# Fitting a minibinder to a helical patch of a DUF4936 protein

The site on this DUF4936 family protein from Pseudomonadota offers a binder mostly small side chains. Its helices present alanine, valine, proline, threonine and serine, with aspartates close by. The chemical problem is to cover the nonpolar surface while accommodating the hydroxyls and carboxylates around it. All structures and outcomes here are computed predictions, and none comes from a binding experiment.

Target sequence: MTDLYVYYRVARPRLTEARAAAAAVLDTMAASSGVTGTLHQRADDALTWMEVYRNIPDADPFLVTLDAAVDAAGLMACLDGERHVERFILCA

Starting binder, 87 residues: SLLEEVLEIIKELPGSSPNRVIAAIVVAVGERLPGSKYYQRVVNLVMDFKKAKKKTDDPEKKRELFEKFLEQVVEVIKEEEEEEEQQ

Predicted complex (target, then binder):
């Protein structure tokens, strides 16, 4: 069981496009996997966003679809810099 | 139908990169067959293709791997369609 934290910085001129793209990514993941993600912004930087996906049974296939959704939505073109993905599991 | 949609993705994409083809297929299958064993098989085929592609630098081998991947995806979708028809 894995929680995913995905974060990146949005290029300011593309803020509206980025919001639509991120929403499409979350919608695709909810439709395909039933995992409802949430989108957050850093409290002190409105252009730094984090997507949170919780309780993923198997992260590897989930990430295949997540990467596909990102590509289909055109999210990478809206970003300033790289997109980061962190995987967390419950401490035993 | 999902088969028609997938074949159209494959047909339109001689000018598209393999990654765009894969993305379009995965999204389409995930929306139409969420949580199904067929969706899981398509995702596993993507994982297998990406692993096999990393093992070679030969462009012709990469093309062969991608063509085989597409054939396998179409086969999965045909099996799903046949199962629905028999129920």
């Amino acid at each position: 069981m894995t929680d995913l934290y995905v974060y990146y910085r949005v290029a300011r001129p593309r803020l509206t496009e980025a919001r639509a793209a991120a929403a499409a990514v979350l919608d695709t993941m909810a439709a395909s996997s039933g995992v409802t993600g949430t989108l957050h912004q850093r409290a002190d930087d409105a252009l730094t966003w984090m997507e949170v996906y919780r309780n993923i049974p198997d992260a590897d296939p989930f990430l295949v679809t997540l990467d596909a959704a990102v590509d289909a939505a055109g999210l990478m073109a809206c970003l300033d810099g790289e997109r980061h993905v962190e995987r967390f599991i419950l401490c035993a | 139908s999902l088969l028609e949609e997938v074949l159209e993705i494959i047909k339109e994409l001689p000018g598209s990169s393999p990654n765009r083809v894969i993305a379009a297929i995965v999204v389409a299958v995930g929306e139409r067959l969420p949580g199904s064993k067929y969706y899981q098989r398509v995702v596993n085929l993507v994982m297998d293709f990406k692993k096999a592609k990393k093992k070679t630098d030969d462009p012709e081998k990469k093309r062969e791997l991608f063509e085989k991947f597409l054939e396998q995806v179409v086969e999965v979708i045909k099996e799903e369609e046949e199962e629905e028809e028999q129920q």

The binder meets the target mainly through helices 2 and 3, and this starting design is the first baseline. Every mutated position belongs to the binder.

## Round 1

Changing P to N at position 34 and Y to T at position 39 has a strongly negative predicted effect. In the baseline, loop residue P34 rests against target S32, and Y39 on helix 3 hydrogen-bonds to target T65. The variant has no reliable placement. A looser loop or the shorter reach of threonine could be responsible.

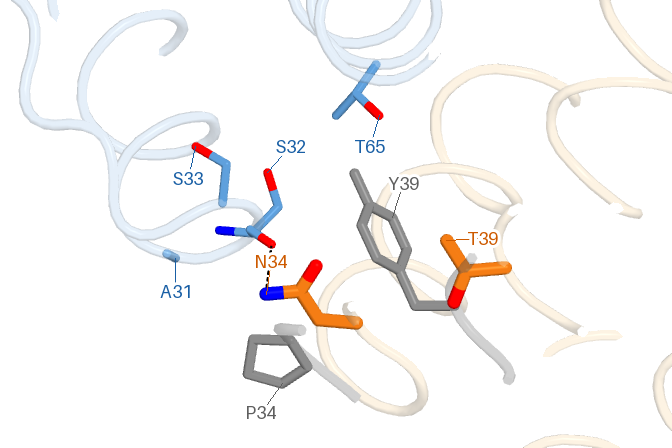
P34N and Y39T near target A31, S32, S33 and T65, with old side chains in gray, new ones in orange and target residues in blue. Here and below, any dashes link polar atoms that lie close in one sampled model; a bond that most other predictions lack is treated as absent in the text.

## Round 2

With G to S at position 35 and Y to T at position 39, predicted affinity falls sharply. Loop residue G35 only grazes target S32, and the variant's binding geometry is unresolved. Threonine 39 is common to both rounds so far, which makes it a suspect, though it is never tested alone.

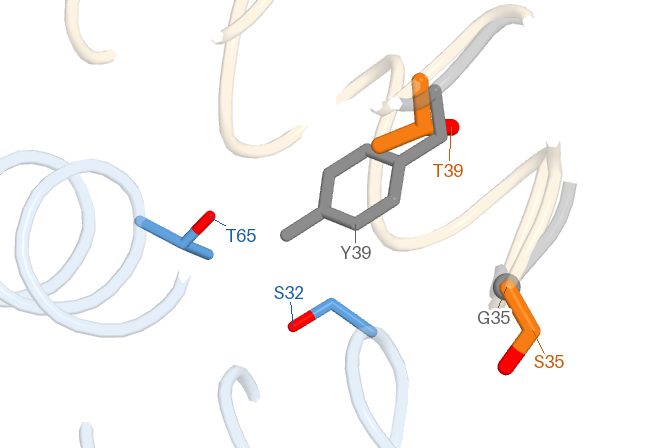
Y39T and G35S with target S32 and T65.

## Round 3

The variant with N to L at position 19 and V to M at position 26 is expected to be a much weaker binder. Both sit on helix 2, N19 at the fringe of target D71 and V26 against target T65 and A68. No dependable complex emerges. Methionine may be too long for the space valine fills.

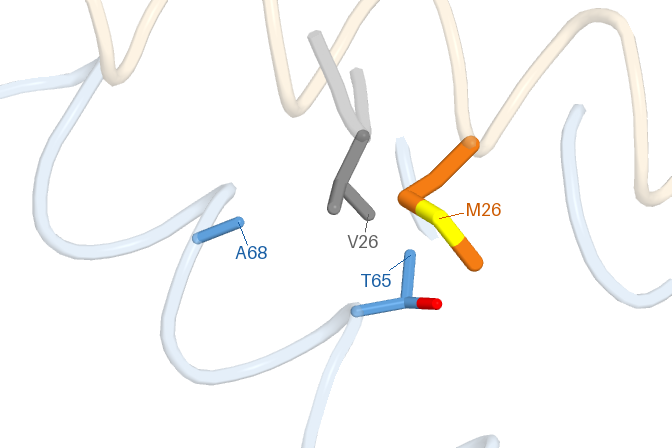
V26M with target T65 and A68.

## Round 4

Mutating A to S at position 23 and A to K at position 28 is expected to enhance affinity greatly. On helix 2, S23 keeps alanine's contacts with target A68 and D71 and adds a hydrogen bond to D71. Position 28 makes no lasting target contact before or after. A small hydroxyl donor beside a carboxylate is the likelier explanation, although the pair is not separated. Both mutations enter the baseline.

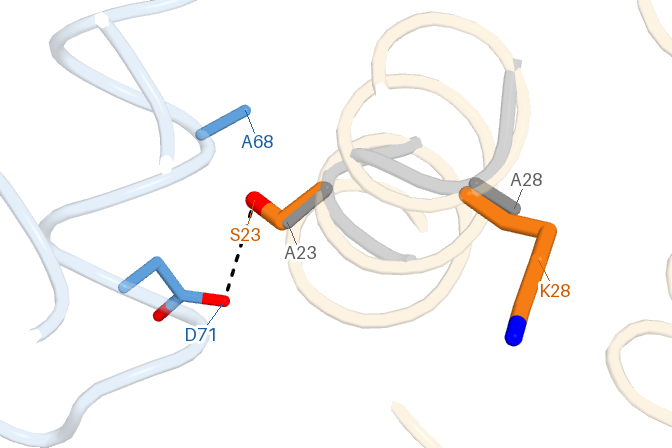
A23S and A28K with target A68 and D71.

## Round 5

For V to T at position 26, V to E at 27, Y to F at 39 and V to Y at 43, the predicted effect is strongly negative. In the baseline, the three valines cover target T28, P61, V64, T65 and A68, while Y39 bonds to T65. The variant cannot be placed with confidence. Adding polarity, charge and bulk to this largely nonpolar face may disrupt it, but no single mutation can be blamed.

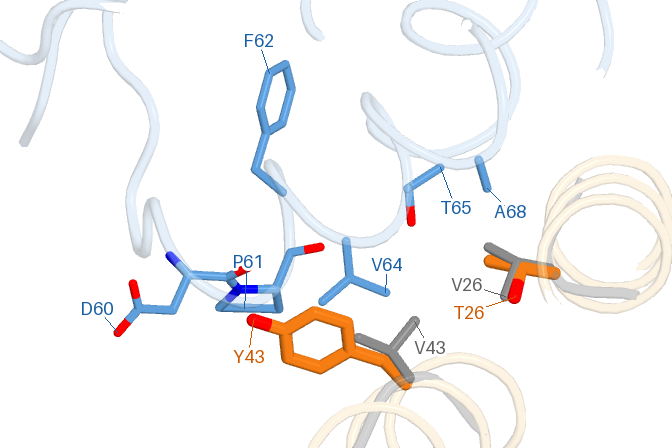
V43Y and V26T, laid onto the earlier design's pose, with target D60, P61, F62, V64, T65 and A68.

## Round 6

Predicted affinity falls steeply with V to H at position 26 and M to Q at position 47. V26 lies against target T65 and A68, and M47 on helix 3 against target D60 and V64. Both replacements are more polar and may cover these surfaces poorly, though the model is too uncertain to show their contacts.

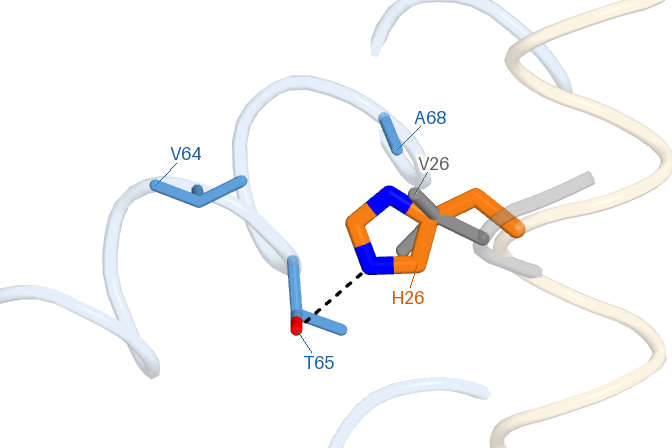
V26H with target V64, T65 and A68.

## Round 7

Combining N to L at position 19, R to L at 20, S to A at 23 and P to L at 34 is expected to reduce affinity greatly. The mutations remove both polar bonds to target D71, the R20 salt bridge and the S23 hydrogen bond, and replace the proline beside target S32. No trustworthy arrangement is found. Surrounding a carboxylate with nonpolar groups is a plausible cost.

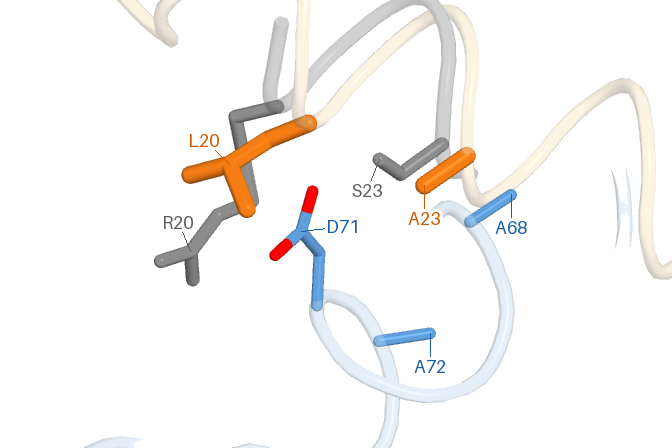
S23A and R20L with target A68, D71 and A72.

## Round 8

A much weaker binder is expected from V to F at position 26, G to R at 30, P to Q at 34 and V to T at 43. The variant's position on the target is uncertain. Large side chains replace V26, which faces target T65 and A68, and G30, which skims target A31 and S32, so crowding is possible. Threonine also brings a hydroxyl to the nonpolar contact with target P61 and V64.

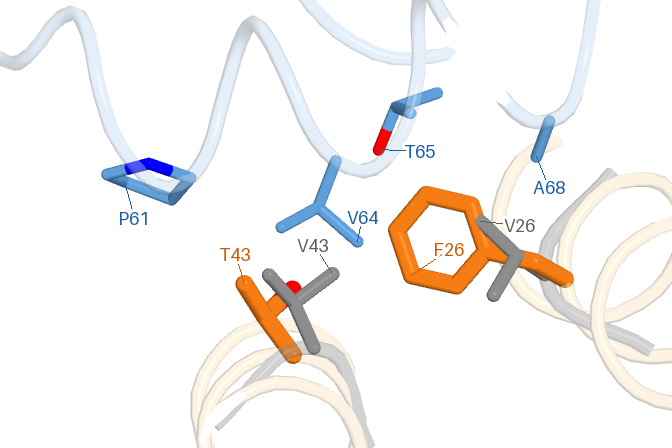
V43T and V26F, laid onto the earlier design's pose, with target P61, V64, T65 and A68.

## Round 9

On its own, V to Y at position 43 has a large negative predicted effect. V43 on helix 3 sits against target P61 and V64, and tyrosine yields no credible complex. Its rigid, hydroxyl-tipped ring probably fits this spot badly. This mutation could be enough to account for round 5.

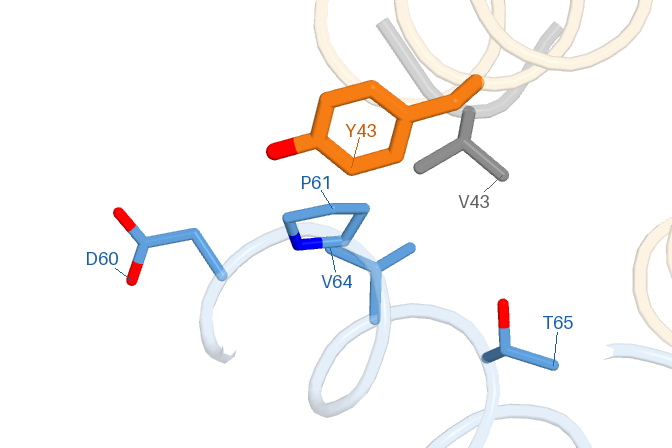
V43Y with target D60, P61, V64 and T65.

## Round 10

With V to E at position 43, predicted affinity again falls sharply. The binder loses its well-defined placement. Glutamate would put a charge against the hydrocarbon of target P61 and V64, where shedding its water is likely to be costly.

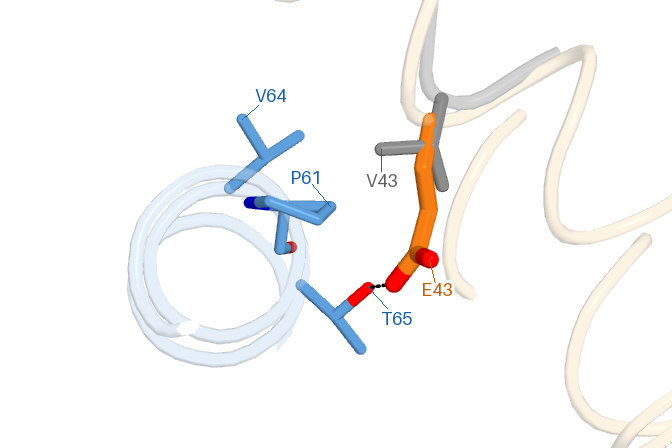
V43E with target P61, V64 and T65.

## Round 11

Changing Y to F at position 39 is expected to enhance affinity. The hydrogen bond to target T65 disappears, and the ring now lies against both S32 and T65 of the target. The hydroxyl's bond may not have repaid the cost of removing it from water. F39 joins the baseline, a gain that its companions masked in round 5.

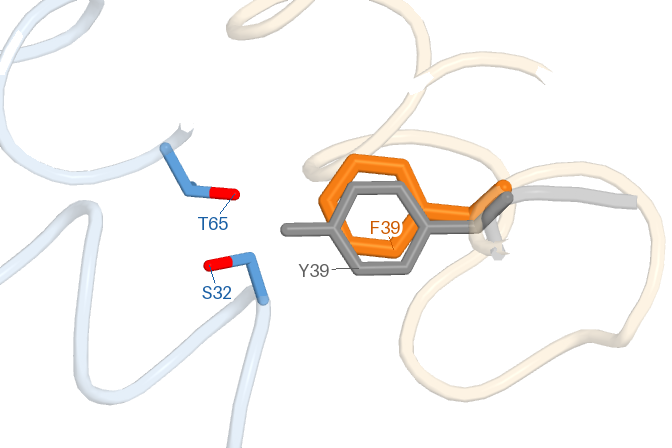
Y39F with target S32 and T65.

## Round 12

The predicted effect of G to A at position 30, V to A at 43, K to A at 53 and D to S at 58 is strongly negative. Binder A43 still meets target P61 and V64, A30 makes only glancing contacts, and positions 53 and 58 have no steady partner. Elsewhere, V26 gains target V64, but V27, F39 and M47 lose target T28, S32 and P61, respectively. This suggests a shifted interface, perhaps from shrinking position 43 while enlarging position 30.

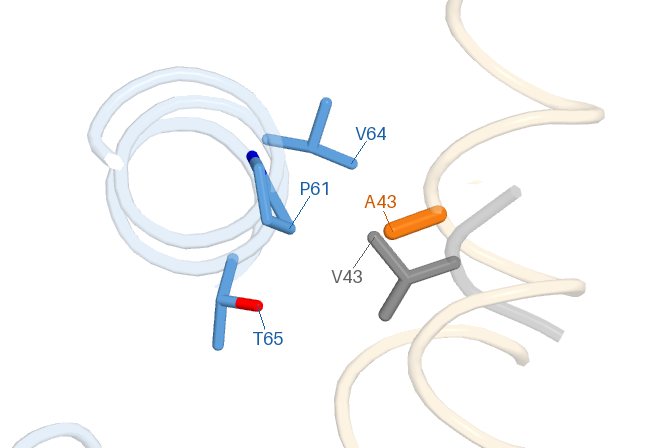
V43A with target P61, V64 and T65.

## Round 13

Mutating F to M at position 39 leaves predicted affinity essentially unchanged. Methionine only brushes target T65 and gives up the contact with target S32, so the contacts do not explain the tie. An aromatic ring appears to be optional here. The baseline keeps F39.

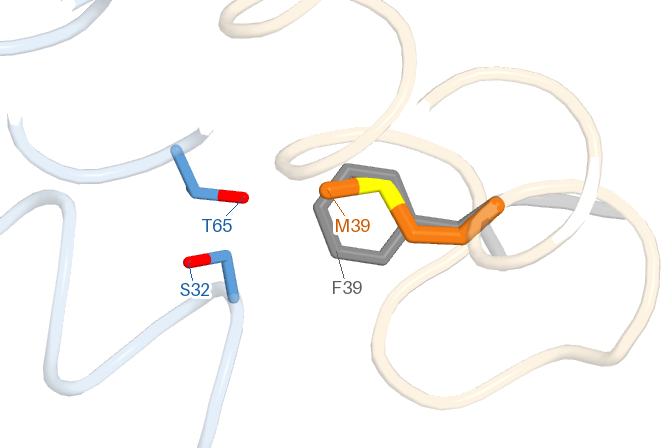
F39M with target S32 and T65.

## Round 14

Together, N to K at position 19, F to I at 39, V to L at 46 and M to K at 47 are expected to reduce affinity severely. Three of these alter helix 3, where F39 covers target S32 and T65, and V46 and M47 converge on target V64. The variant has no convincing fit. Altered shapes and a new charge could each disturb this face.

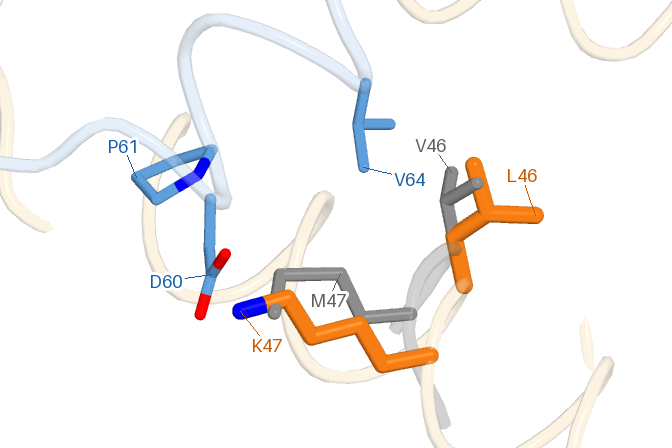
M47K and V46L with target D60, P61 and V64.

## Round 15

The variant with E to L at position 31, V to L at 43, N to Y at 44 and Q to K at 72 is expected to be a stronger binder. Two previously unengaged positions reach the target: L31 on helix 2 touches T28, and Y44 on helix 3 lies against P61 and hydrogen-bonds to the target's loop residue D58. L43 keeps the nonpolar contact with target P61 and V64, while K72 on helix 4 has no steady contact. The wider footprint plausibly explains the gain, though no mutation is isolated. All four pass into the baseline.

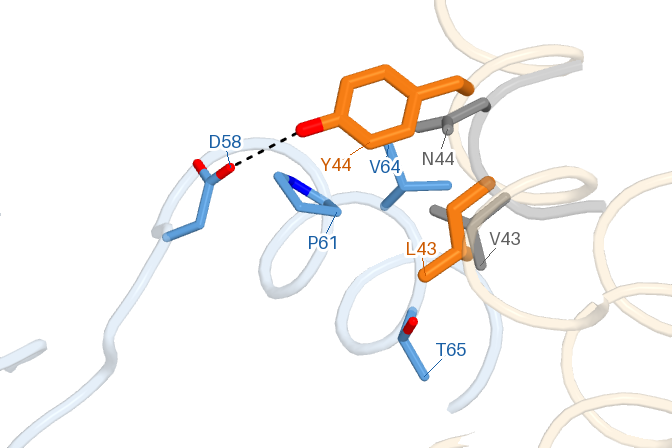
V43L and N44Y with target D58, P61, V64 and T65.

## Round 16

Predicted affinity falls with N to D at position 19, R to K at 20, F to L at 39 and V to T at 46. K20 preserves the salt bridge to target D71 and adds a hydrogen bond to its backbone, while T46 still meets target V64. However, L39 only grazes target S32, M47 loses target P61, and D19 brings a like charge near D71. Thinner packing or repulsion may outweigh the extra bond.

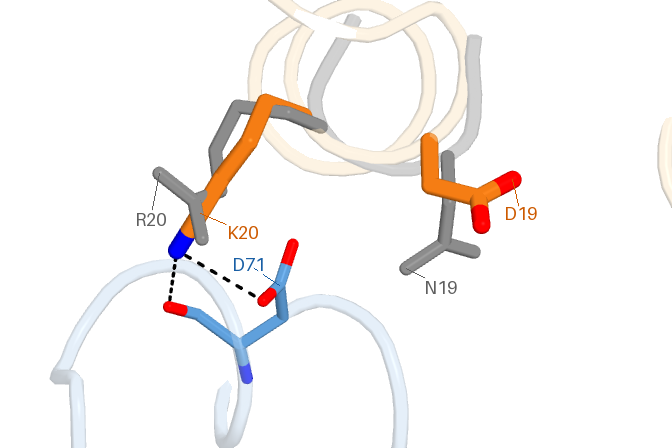
R20K and N19D with target D71.

## Round 17

Pairing N to D at position 19 with M to K at position 47 has a negative predicted effect. K47 forms a salt bridge with target D60 but gives up methionine's packing against target D60, P61 and V64. An exposed ion pair may be a poor trade for that coverage, although D19, still at the edge of target D71, could also contribute. The baseline stands.

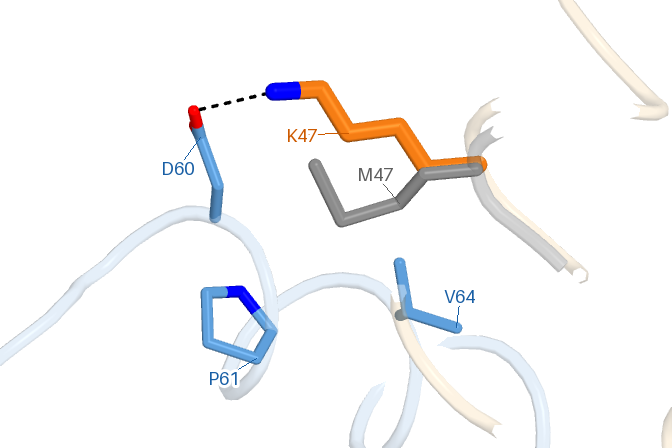
M47K with target D60, P61 and V64.

## The final design

The best design comes from round 15 and carries the mutations of rounds 4, 11 and 15. It has a confidently modelled interface and is expected to be a much stronger binder than the start.

Final sequence: SLLEEVLEIIKELPGSSPNRVISAIVVKVGLRLPGSKYFQRVLYLVMDFKKAKKKTDDPEKKRELFEKFLEKVVEVIKEEEEEEEQQ

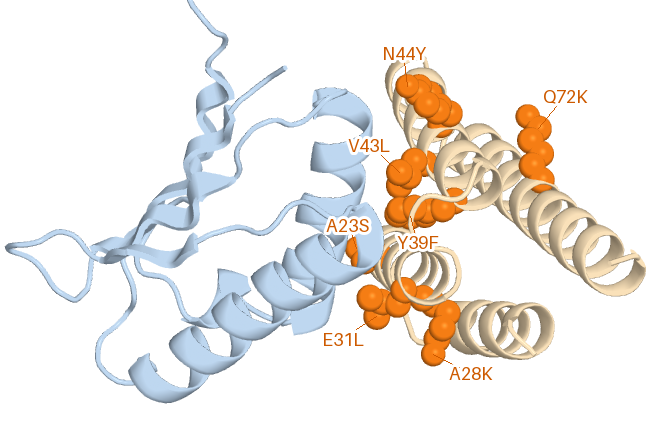
The final complex, with the target in pale blue, the binder in pale orange and the side chains that differ from the start as orange spheres.

## What this target wants

The predictions favor a nonpolar center with polar partners for the aspartates at its edges. Binder position 43 suits a medium aliphatic side chain, valine or leucine, against target P61 and V64, supported by V46 and M47. V26 and V27 cover target T28, T65 and A68, and P34 meets target S32, although their replacements appear only in combinations. At position 39, phenylalanine is preferred to tyrosine, and methionine does about as well.

At one edge, the favored design meets target D71 with a positive charge at position 20 and a small hydroxyl at 23. At the other, Y44 reaches target D58 and P61, a gain shared with the mutations that accompany it, including L31 against target T28.

The predictions argue most directly against tyrosine or glutamate at position 43. Combined mutations also caution against bulk or polarity at 26, polar or charged replacements for M47, aspartate at 19 and stripping target D71 of its polar partners.